Our target was a DUF4105 domain-containing protein from Pseudomonadota, possibly a single domain of the full protein. The site combined exposed loops, a few strand residues and part of a helix, and offered aromatic, small polar and positively charged side chains.

The target's sequence was: MMLKRLLLTFLIAPMMLWANAAHASVTITFYSHELGSQFPHAFATLKGKVDSTGESVDTNVGFTATSTGPSILFGWVQGEISHAKPKYIASSNPHFTYELTDAEYRAVMAVTEKWRNKKQKSYNLNTANCVHFIAEVATAAGLRINSKSKFFKKPTSFLKEVTTLSRERLASGRILFKG

The binder was a nanobody, numbered sequentially rather than by an antibody scheme, and it started as: QVQLVESGGGPVEAGGSLRLSCAASGRTSSPLYMAWFRQAPGKEREFLSVLNLVDGKTSIADSVKGRFTMSRDPAKITVYLQMNGLKPEDTAVYYCAAIKRISPFLVEDDEEYDDWGQGTQVTVSS

This is the structural model for those sequences.
Amino acid sequence: MMLKRLLLTFLIAPMMLWANAAHASVTITFYSHELGSQFPHAFATLKGKVDSTGESVDTNVGFTATSTGPSILFGWVQGEISHAKPKYIASSNPHFTYELTDAEYRAVMAVTEKWRNKKQKSYNLNTANCVHFIAEVATAAGLRINSKSKFFKKPTSFLKEVTTLSRERLASGRILFKG
Amino acid sequence: QVQLVESGGGPVEAGGSLRLSCAASGRTSSPLYMAWFRQAPGKEREFLSVLNLVDGKTSIADSVKGRFTMSRDPAKITVYLQMNGLKPEDTAVYYCAAIKRISPFLVEDDEEYDDWGQGTQVTVSS
């Protein structure tokens, strides 16, 4: 009496190798804010994870003056790295989002720390304002700027100029373009 | 720190006018913006107007546009609120406030203002 028992071999489905897909890198979004009687402002948000360390990033940076009234027109005043509140960001004009490499992220943060660590009155409306800071940030991110731009007091126009000059990088498929 | 002193409040009949003044004093710094807010009993503080002390530009809330105007004395750090066509609904304490920072904040957001006057009462009778 031959009992043919079919051996039920459980095929262990091969574990799906989750290739470490490129996880969301840190992205930078450039904003302008120009409303009525308010000083125009340029700033950037940084969101995502640093590829090499896994560090989560959710911040924003701009450069502003904290000094007094009309003296801002005539010289150097106290400057600081600033952080916009959610309502301010929500009312701001987004220009584009750009995916940073780890090297570009480190370069952006190095620029931010350079401006934070200026030891004296560090803000000048003509030569070292929020747009000058954002121009260095954009350069550190590998974007093109016009170093002789006529828009260093006009955040929206400046960031439109950056968008135009950097178009080839913005078409790379890593970039959400607005505006 | 900037000290702010309001004046010019008081009783007024409906349809009347008042001019509020706010003088900024302080030896070490001036504000970049000065603003007017008001608060009626049991209500939230309301933004009325703001003046940019660098370029003299103003913004005014839609609720009072056409009736209220903001101005300054170019010789000193003093701002004015001219209030015309006053209504009983304008009865409130009127506050002057100041910011020294240029950005990033919304000028309508009272939580962004670090320096405040004591307020001046405006009472509009019918």
């Amino acid at each position: 009496m031959m009992l043919k028992r079919l051996l039920l071999t459980f095929l262990i489905a091969p574990m799906m190798l989750w290739a470490n897909a490129a996880h969301a890198s840190v992205t930078i979004t450039f904003y302008s804010h120009e409303l009525g009687s308010q000083f125009p402002h340029a700033f950037a948000t940084l969101k995502g994870k640093v590829d090499s360390t896994g560090e989560s990033v959710d911040t924003n940076v701009g450069f502003t003056a904290t000094s007094t009234g009309p003296s801002i027109l005539f010289g150097w005043v106290q400057g600081e790295i600033s952080h916009a509140k959610p309502k301010y960001i929500a009312s701001s004009n987004p220009h584009f989002t750009y995916e940073l490499t780890d090297a570009e992220y480190r370069a952006v943060m190095a620029v931010t720390e350079k401006w934070r660590n200026k030891k004296q009155k560090s803000y000048n409306l003509n030569t070292a304002n929020c747009v000058h800071f954002i121009a260095e940030v954009a350069t550190a991110a590998g974007l093109r700027i016009n170093s002789k731009s006529k828009f260093f007091k006009k955040p929206t126009s400046f960031l439109k100029e950056v968008t135009t000059l950097s178009r080839e990088r913005l078409a790379s498929g890593r970039i959400l373009f607005k505006g | 720190q900037v000290q702010l002193v309001e004046s010019g409040g008081g009783p007024v009949e409906a349809g009347g006018s008042l001019r509020l003044s706010c003088a900024a004093s302080g030896r070490t710094s001036s504000p970049l913006y000065m603003a007017w807010f008001r608060q009626a009993p049991g209500k939230e503080r309301e933004f009325l107007s703001v003046l940019n002390l660098v370029d003299g530009k103003t913004s005014i809330a839609d609720s009072v546009k056409g009736r209220f105007t903001m101005s300054r004395d170019p010789a000193k750090i003093t701002v004015y609120l001219q209030m015309n066509g006053l209504k009983p609904e304008d009865t409130a304490v009127y506050y002057c406030a100041a910011i020294k920072r240029i950005s990033p904040f919304l000028v309508e957001d009272d939580e962004e203002y670090d320096d405040w006057g004591q307020g001046t009462q405006v009472t509009v009778s019918s």

No affinities were measured here, and every structure and outcome is a computed prediction. A script chose the edits, and each variant was built on and compared with the best design so far, which I'll call the template.

We began with T28I+Y33D+P104V. In CDR1, T28 had grazed the target's T68, while Y33 had lain against Q38 and F39 and hydrogen-bonded to the F39 backbone. In CDR3, P104 had rested on the target's S82, A84 and Y88. For this variant, we'd expect binding to be far weaker than the template's. No reliable pose emerged. Swapping an aromatic ring for a charge beside F39 could have been costly, as could losing proline's rigidity, but the edits couldn't be separated.

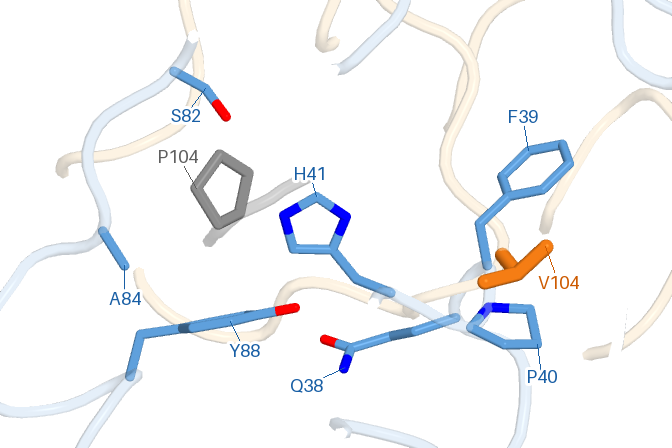
P104V laid onto the template's pose near the target's S82, A84 and Y88, with the old side chain gray, the new one orange and target residues blue. These views use one predicted model apiece and draw its polar contacts as dashes; only those that persist from model to model count as bonds in the text.

Next came N52W+L53W+V107N. In CDR2, N52 had hydrogen-bonded to the backbone of the target's S37 and L53 had made no lasting contact; in CDR3, V107 had leaned on the target's Q38. Predicted binding was judged much worse than the template's. The model couldn't place this variant with confidence. Adjacent tryptophans may have been too bulky, though V107N could also have contributed.

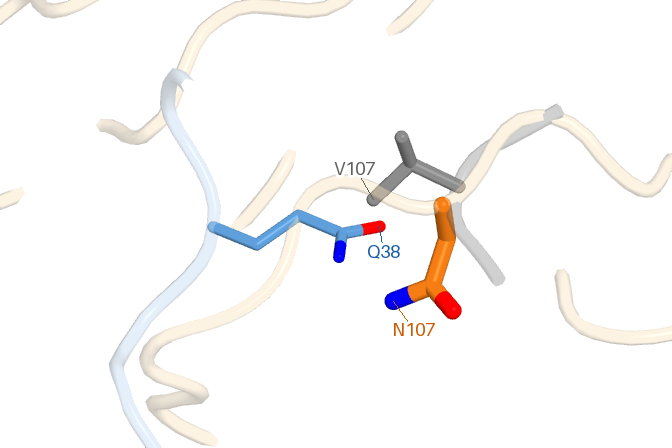
V107N laid onto the template's pose, beside the target's Q38.

In T28I+V54I, the glancing T28 changed along with V54, which had sat in CDR2 against the target's F39, I72 and L73. This variant was predicted to bind about as well as the template, which stayed. I28 made no steady contact and I54 kept valine's partners, so that hydrophobic patch apparently accepted an extra carbon without rewarding it. It also made T28I an unlikely culprit in the first variant.

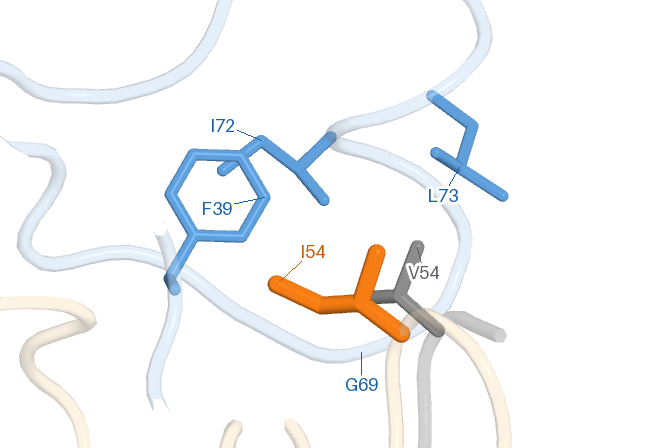
V54I beside the target's F39, I72 and L73.

L32I+N52D altered L32, a CDR1 residue that had touched the target's G69, and N52, with its bond to the S37 backbone. The modelled variant performed worse than the template. I32 shifted to the target's S67, and D52 bonded to Q38 instead. The binder's P104 gained the target's H41, but Y33 lost its hydrogen bond, V54 left F39 and K57 left S37. Aspartate's charged side chain cannot donate a hydrogen bond as asparagine's can, which may have unsettled this region, though L32I came with it.

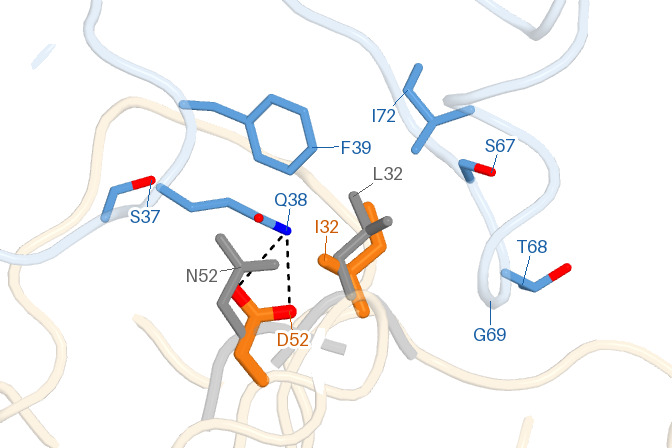
L32I+N52D among the target's S37, Q38, F39, S67 and G69.

Then came S30E+V50Q. S30 in CDR1 had shared a backbone-to-backbone hydrogen bond with the target's G69, and V50 in CDR2 had only brushed S37. According to the structural model, the pair sharply decreased binding. E30 lay against the target's T68 without the G69 bond, and Q50 bonded to S37 while the binder's S59 stopped doing so. The longer side chains seemed to displace existing bonds rather than add to them.

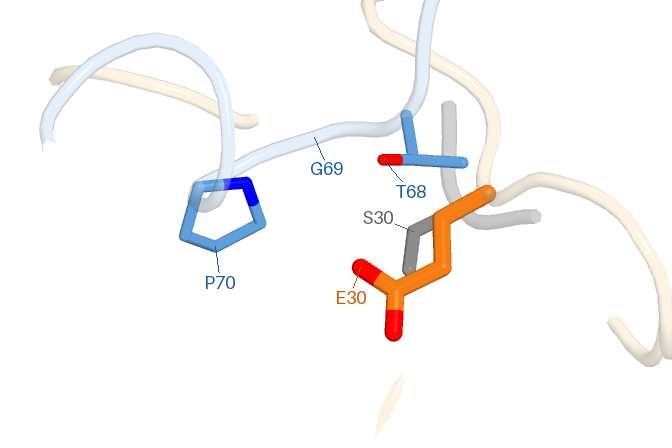
S30E beside the target's T68, G69 and P70.

I102V+S103G+L106E fell entirely in CDR3. I102 had contacted the target's F39, A65, I72 and Y123, pairing backbones with A65; S103 had hydrogen-bonded to H41 and T64; L106 had rested on K87 and Y88. We'd expect binding on par with the template's, so nothing was kept. V102 held only F39 and A65, and G103 scarcely reached T64. However, E106 kept leucine's partners and bonded to the target's H33 and S91, while the binder's L32 gained F39 and N52 gained contact with S37. Gains and losses may have cancelled.

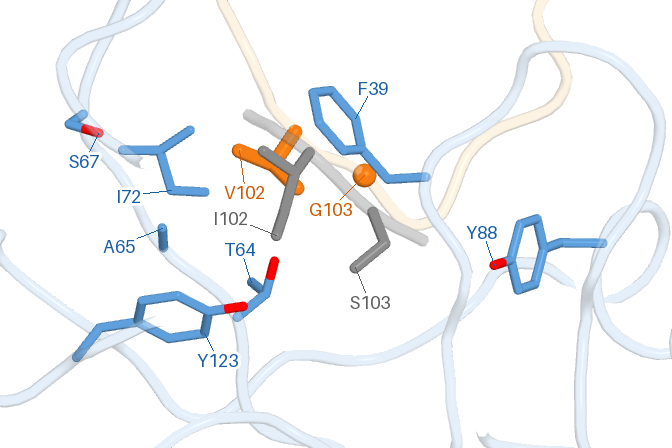
I102V+S103G near the target's F39, T64, A65, I72 and Y123.

L32F was a single edit to the leucine that had touched the target's G69. Its predicted binding was judged better, and it became the template. F32 settled against the target's F39 and I72. The larger, aromatic side chain probably extended coverage of the hydrophobic patch, which neither leucine nor isoleucine had done in the same way.

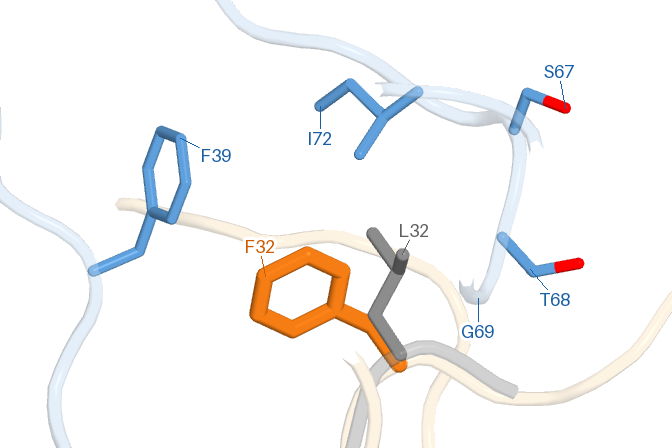
L32F with the target's F39, G69 and I72.

On that background came I102M+S103A. I102 had by then been touching the target's F39 and A65, with S103 still bonded to H41 and T64. This variant was predicted to bind more avidly than the template, and replaced it. M102 reached the target's Y123 and restored backbone pairing with A65, while A103 kept contact with H41 and the backbone bond to T64. The binder's Y33 and N52 also gained contact with F39, and F32 with T68. Flexible methionine may have fitted the hollow better, and the serine hydroxyl appeared dispensable, but neither edit was tested alone.

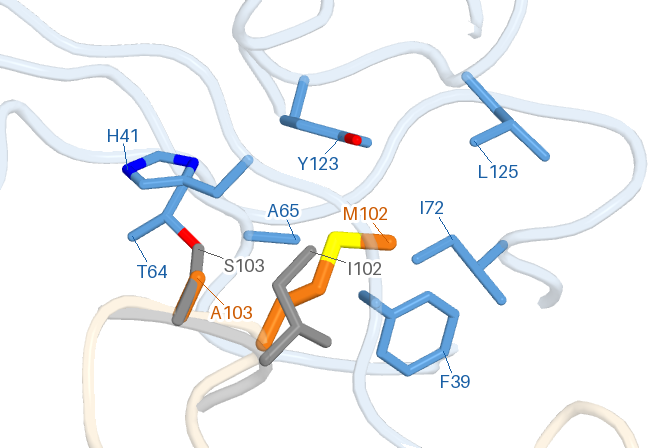
I102M+S103A among the target's F39, H41, T64, A65 and Y123.

E108D+E112D shortened a pair of CDR3 acids. E108 had had no stable partner, whereas E112 had lain along the target's K85 in a salt bridge. In the model, this form performed on a par with the template and wasn't adopted. D108 stayed free and D112 kept the bridge, suggesting that charge mattered more than length. The binder's R101 gained the target's T66 and a salt bridge to E80, while K57 lost S37.

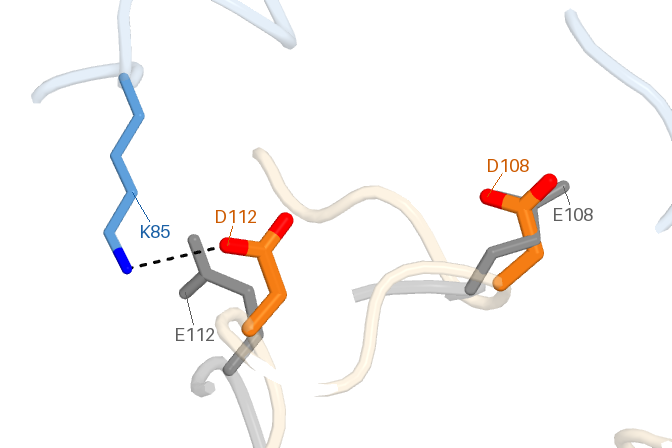
E108D+E112D, with the target's K85.

N52L+V107Y+E112L touched both CDR2 and CDR3. N52 had engaged the target's S37 backbone and F39, V107 had contacted and backbone-bonded to Q38, and E112 had bridged to K85. According to the structural model, binding fell steeply. L52 had no steady partner, Y107 touched S37 and Q38 without the bond, and L112 met K85 with no charge to offer. The binder's Y33 and V54 also lost their packing with F39, and S30 its bond to T68. Greasy contact was apparently a poor substitute for these polar links.

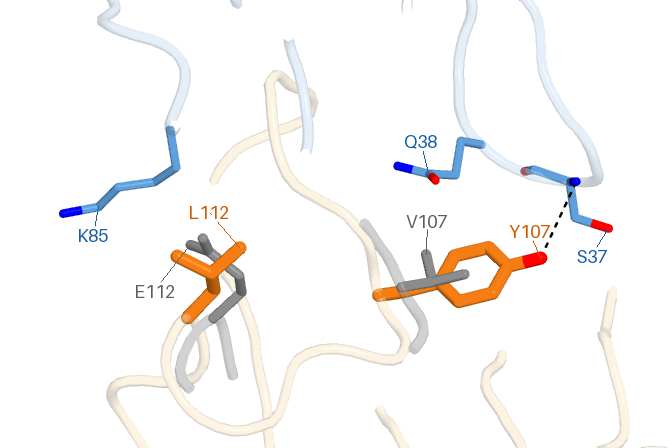
V107Y+E112L near the target's S37, Q38 and K85.

F105I changed a CDR3 residue that had held the target's Q38 through its backbone. We'd expect binding to match the template's, and the template stood. I105 made the same bond, so the ring seemed unnecessary. The binder's E112 lost some contact with K85.

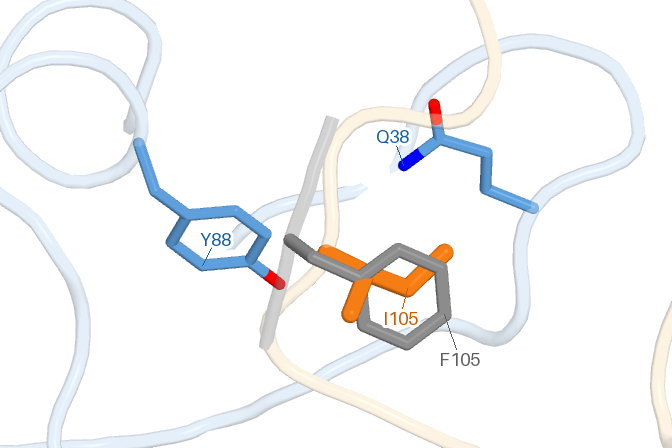
F105I near the target's Q38 and Y88.

In P104I+L106Q, the proline had nestled against the target's H41, S82, A84 and Y88, and the leucine against K87 and Y88. Predicted binding was judged far worse, and no dependable pose was found. Position 106 had already taken glutamate in a neutral variant, whereas both variants lacking P104 had lost their pose. That pointed to proline shaping the loop, though it was never changed alone.

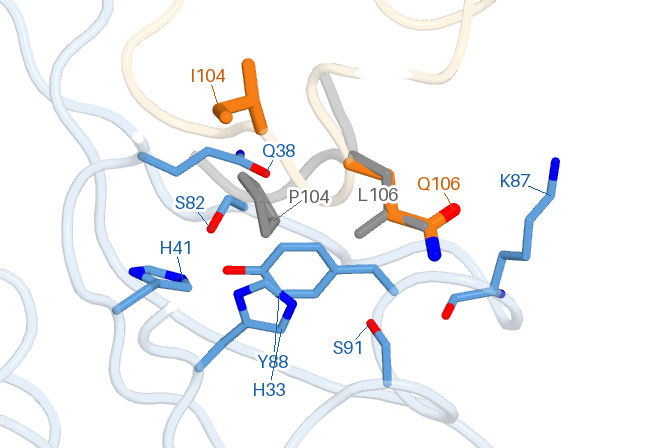
P104I+L106Q laid onto the template's pose, near the target's H41, S82, K87 and Y88.

E112D then appeared by itself, shortening the partner of the target's K85. It was expected to bind about as well as the template, which again stayed. The salt bridge survived. The binder's R101 gained the target's T66 and E80, and E111 bonded to K85, but N52, K57 and S59 lost their links to S37, perhaps an even trade.

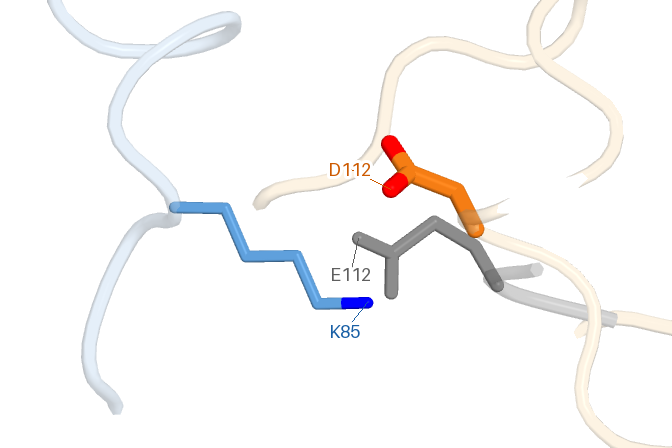
E112D beside the target's K85.

D55S+F105I+E112D combined an edit at D55, a CDR2 residue without a steady contact, with edits to F105, bonded to the target's Q38, and E112, bridged to K85. The modelled variant performed better and became the template. S55 skimmed the target's S37, I105 and D112 kept their bonds, and the binder's S29 gained a hydrogen bond to the G69 backbone. The CDR3 edits had each been neutral alone, so D55S or the combination may have been responsible; the contacts didn't settle it.

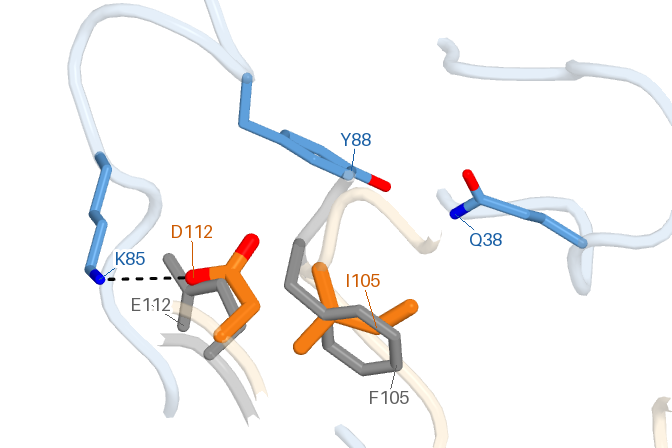
F105I+E112D with the target's Q38, K85 and Y88.

N52I replaced the asparagine that had bonded to the target's S37 backbone and touched F39. According to the structural model, it decreased binding. I52 touched both residues but couldn't make that bond. The binder's V54, P104 and E111 gained contacts, yet S29 lost the target's G69, Y33 lost Q38 and V54 lost F39. As with aspartate and leucine here, removing the amide seemed to loosen the neighbors too.

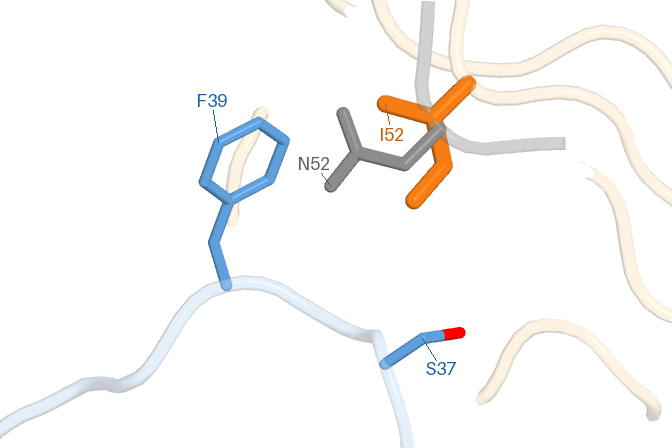
N52I beside the target's S37 and F39.

With Y33T+V54Q+K57N, Y33 had gripped the target's Q38 and F39, V54 had covered F39 and I72, and K57 had leaned on S37. We'd expect binding to be far weaker than the template's. No trustworthy pose remained. Smaller or more polar side chains plausibly left F39 uncovered, though no single edit could be blamed.

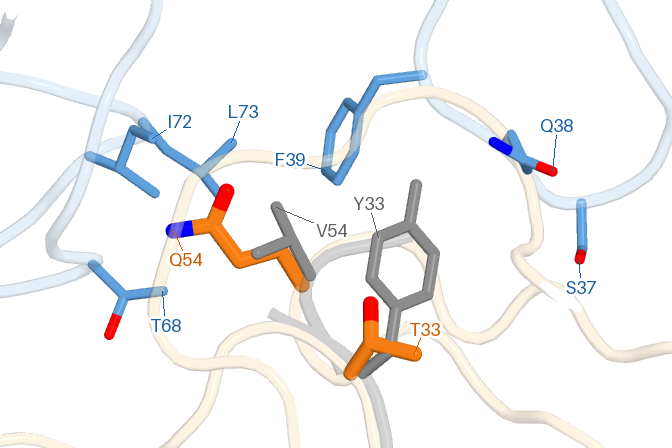
Y33T+V54Q laid onto the template's pose, near the target's Q38, F39 and I72.

The best design therefore carried L32F+D55S+I102M+S103A+F105I+E112D. It was predicted to bind far better than the starting nanobody, with a confidently modelled interface.

Its sequence was: QVQLVESGGGPVEAGGSLRLSCAASGRTSSPFYMAWFRQAPGKEREFLSVLNLVSGKTSIADSVKGRFTMSRDPAKITVYLQMNGLKPEDTAVYYCAAIKRMAPILVEDDEDYDDWGQGTQVTVSS

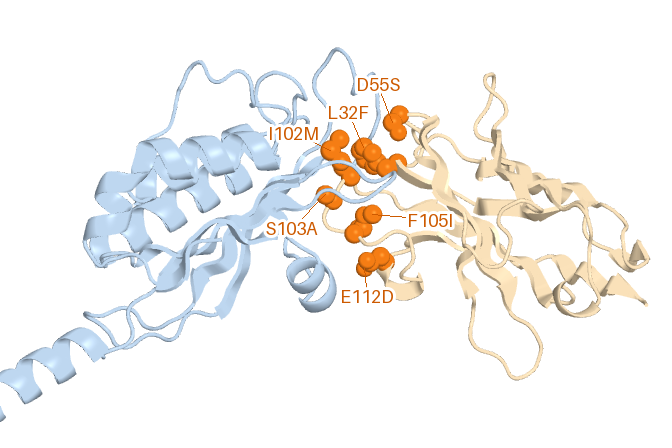
The final complex, with the target pale blue, the binder pale orange and side chains that differ from the start as orange spheres.

So what did this target want? The predictions favored hydrophobic cover around its F39 and I72, supplied by the binder's aromatic F32 and Y33, a valine or isoleucine at 54, and M102 reaching toward Y123. F32 was the clearest single gain. At the target's S37 they favored precise hydrogen bonds, above all from the binder's N52, with S59 alongside.

In CDR3, they favored backbone bonds to the target's A65, T64 and Q38, a small residue at 103, proline at 104 and an acid of either length at 112 facing K85. Position 105 took either phenylalanine or isoleucine, and 106 lay along the target's K87 and Y88 as leucine or glutamate.

The predictions argued most directly against replacing N52. On the weaker evidence of combined edits, they also argued against removing Y33 or P104, lengthening S30 or V50, making 54 polar, changing V107 and giving up the charge at 112.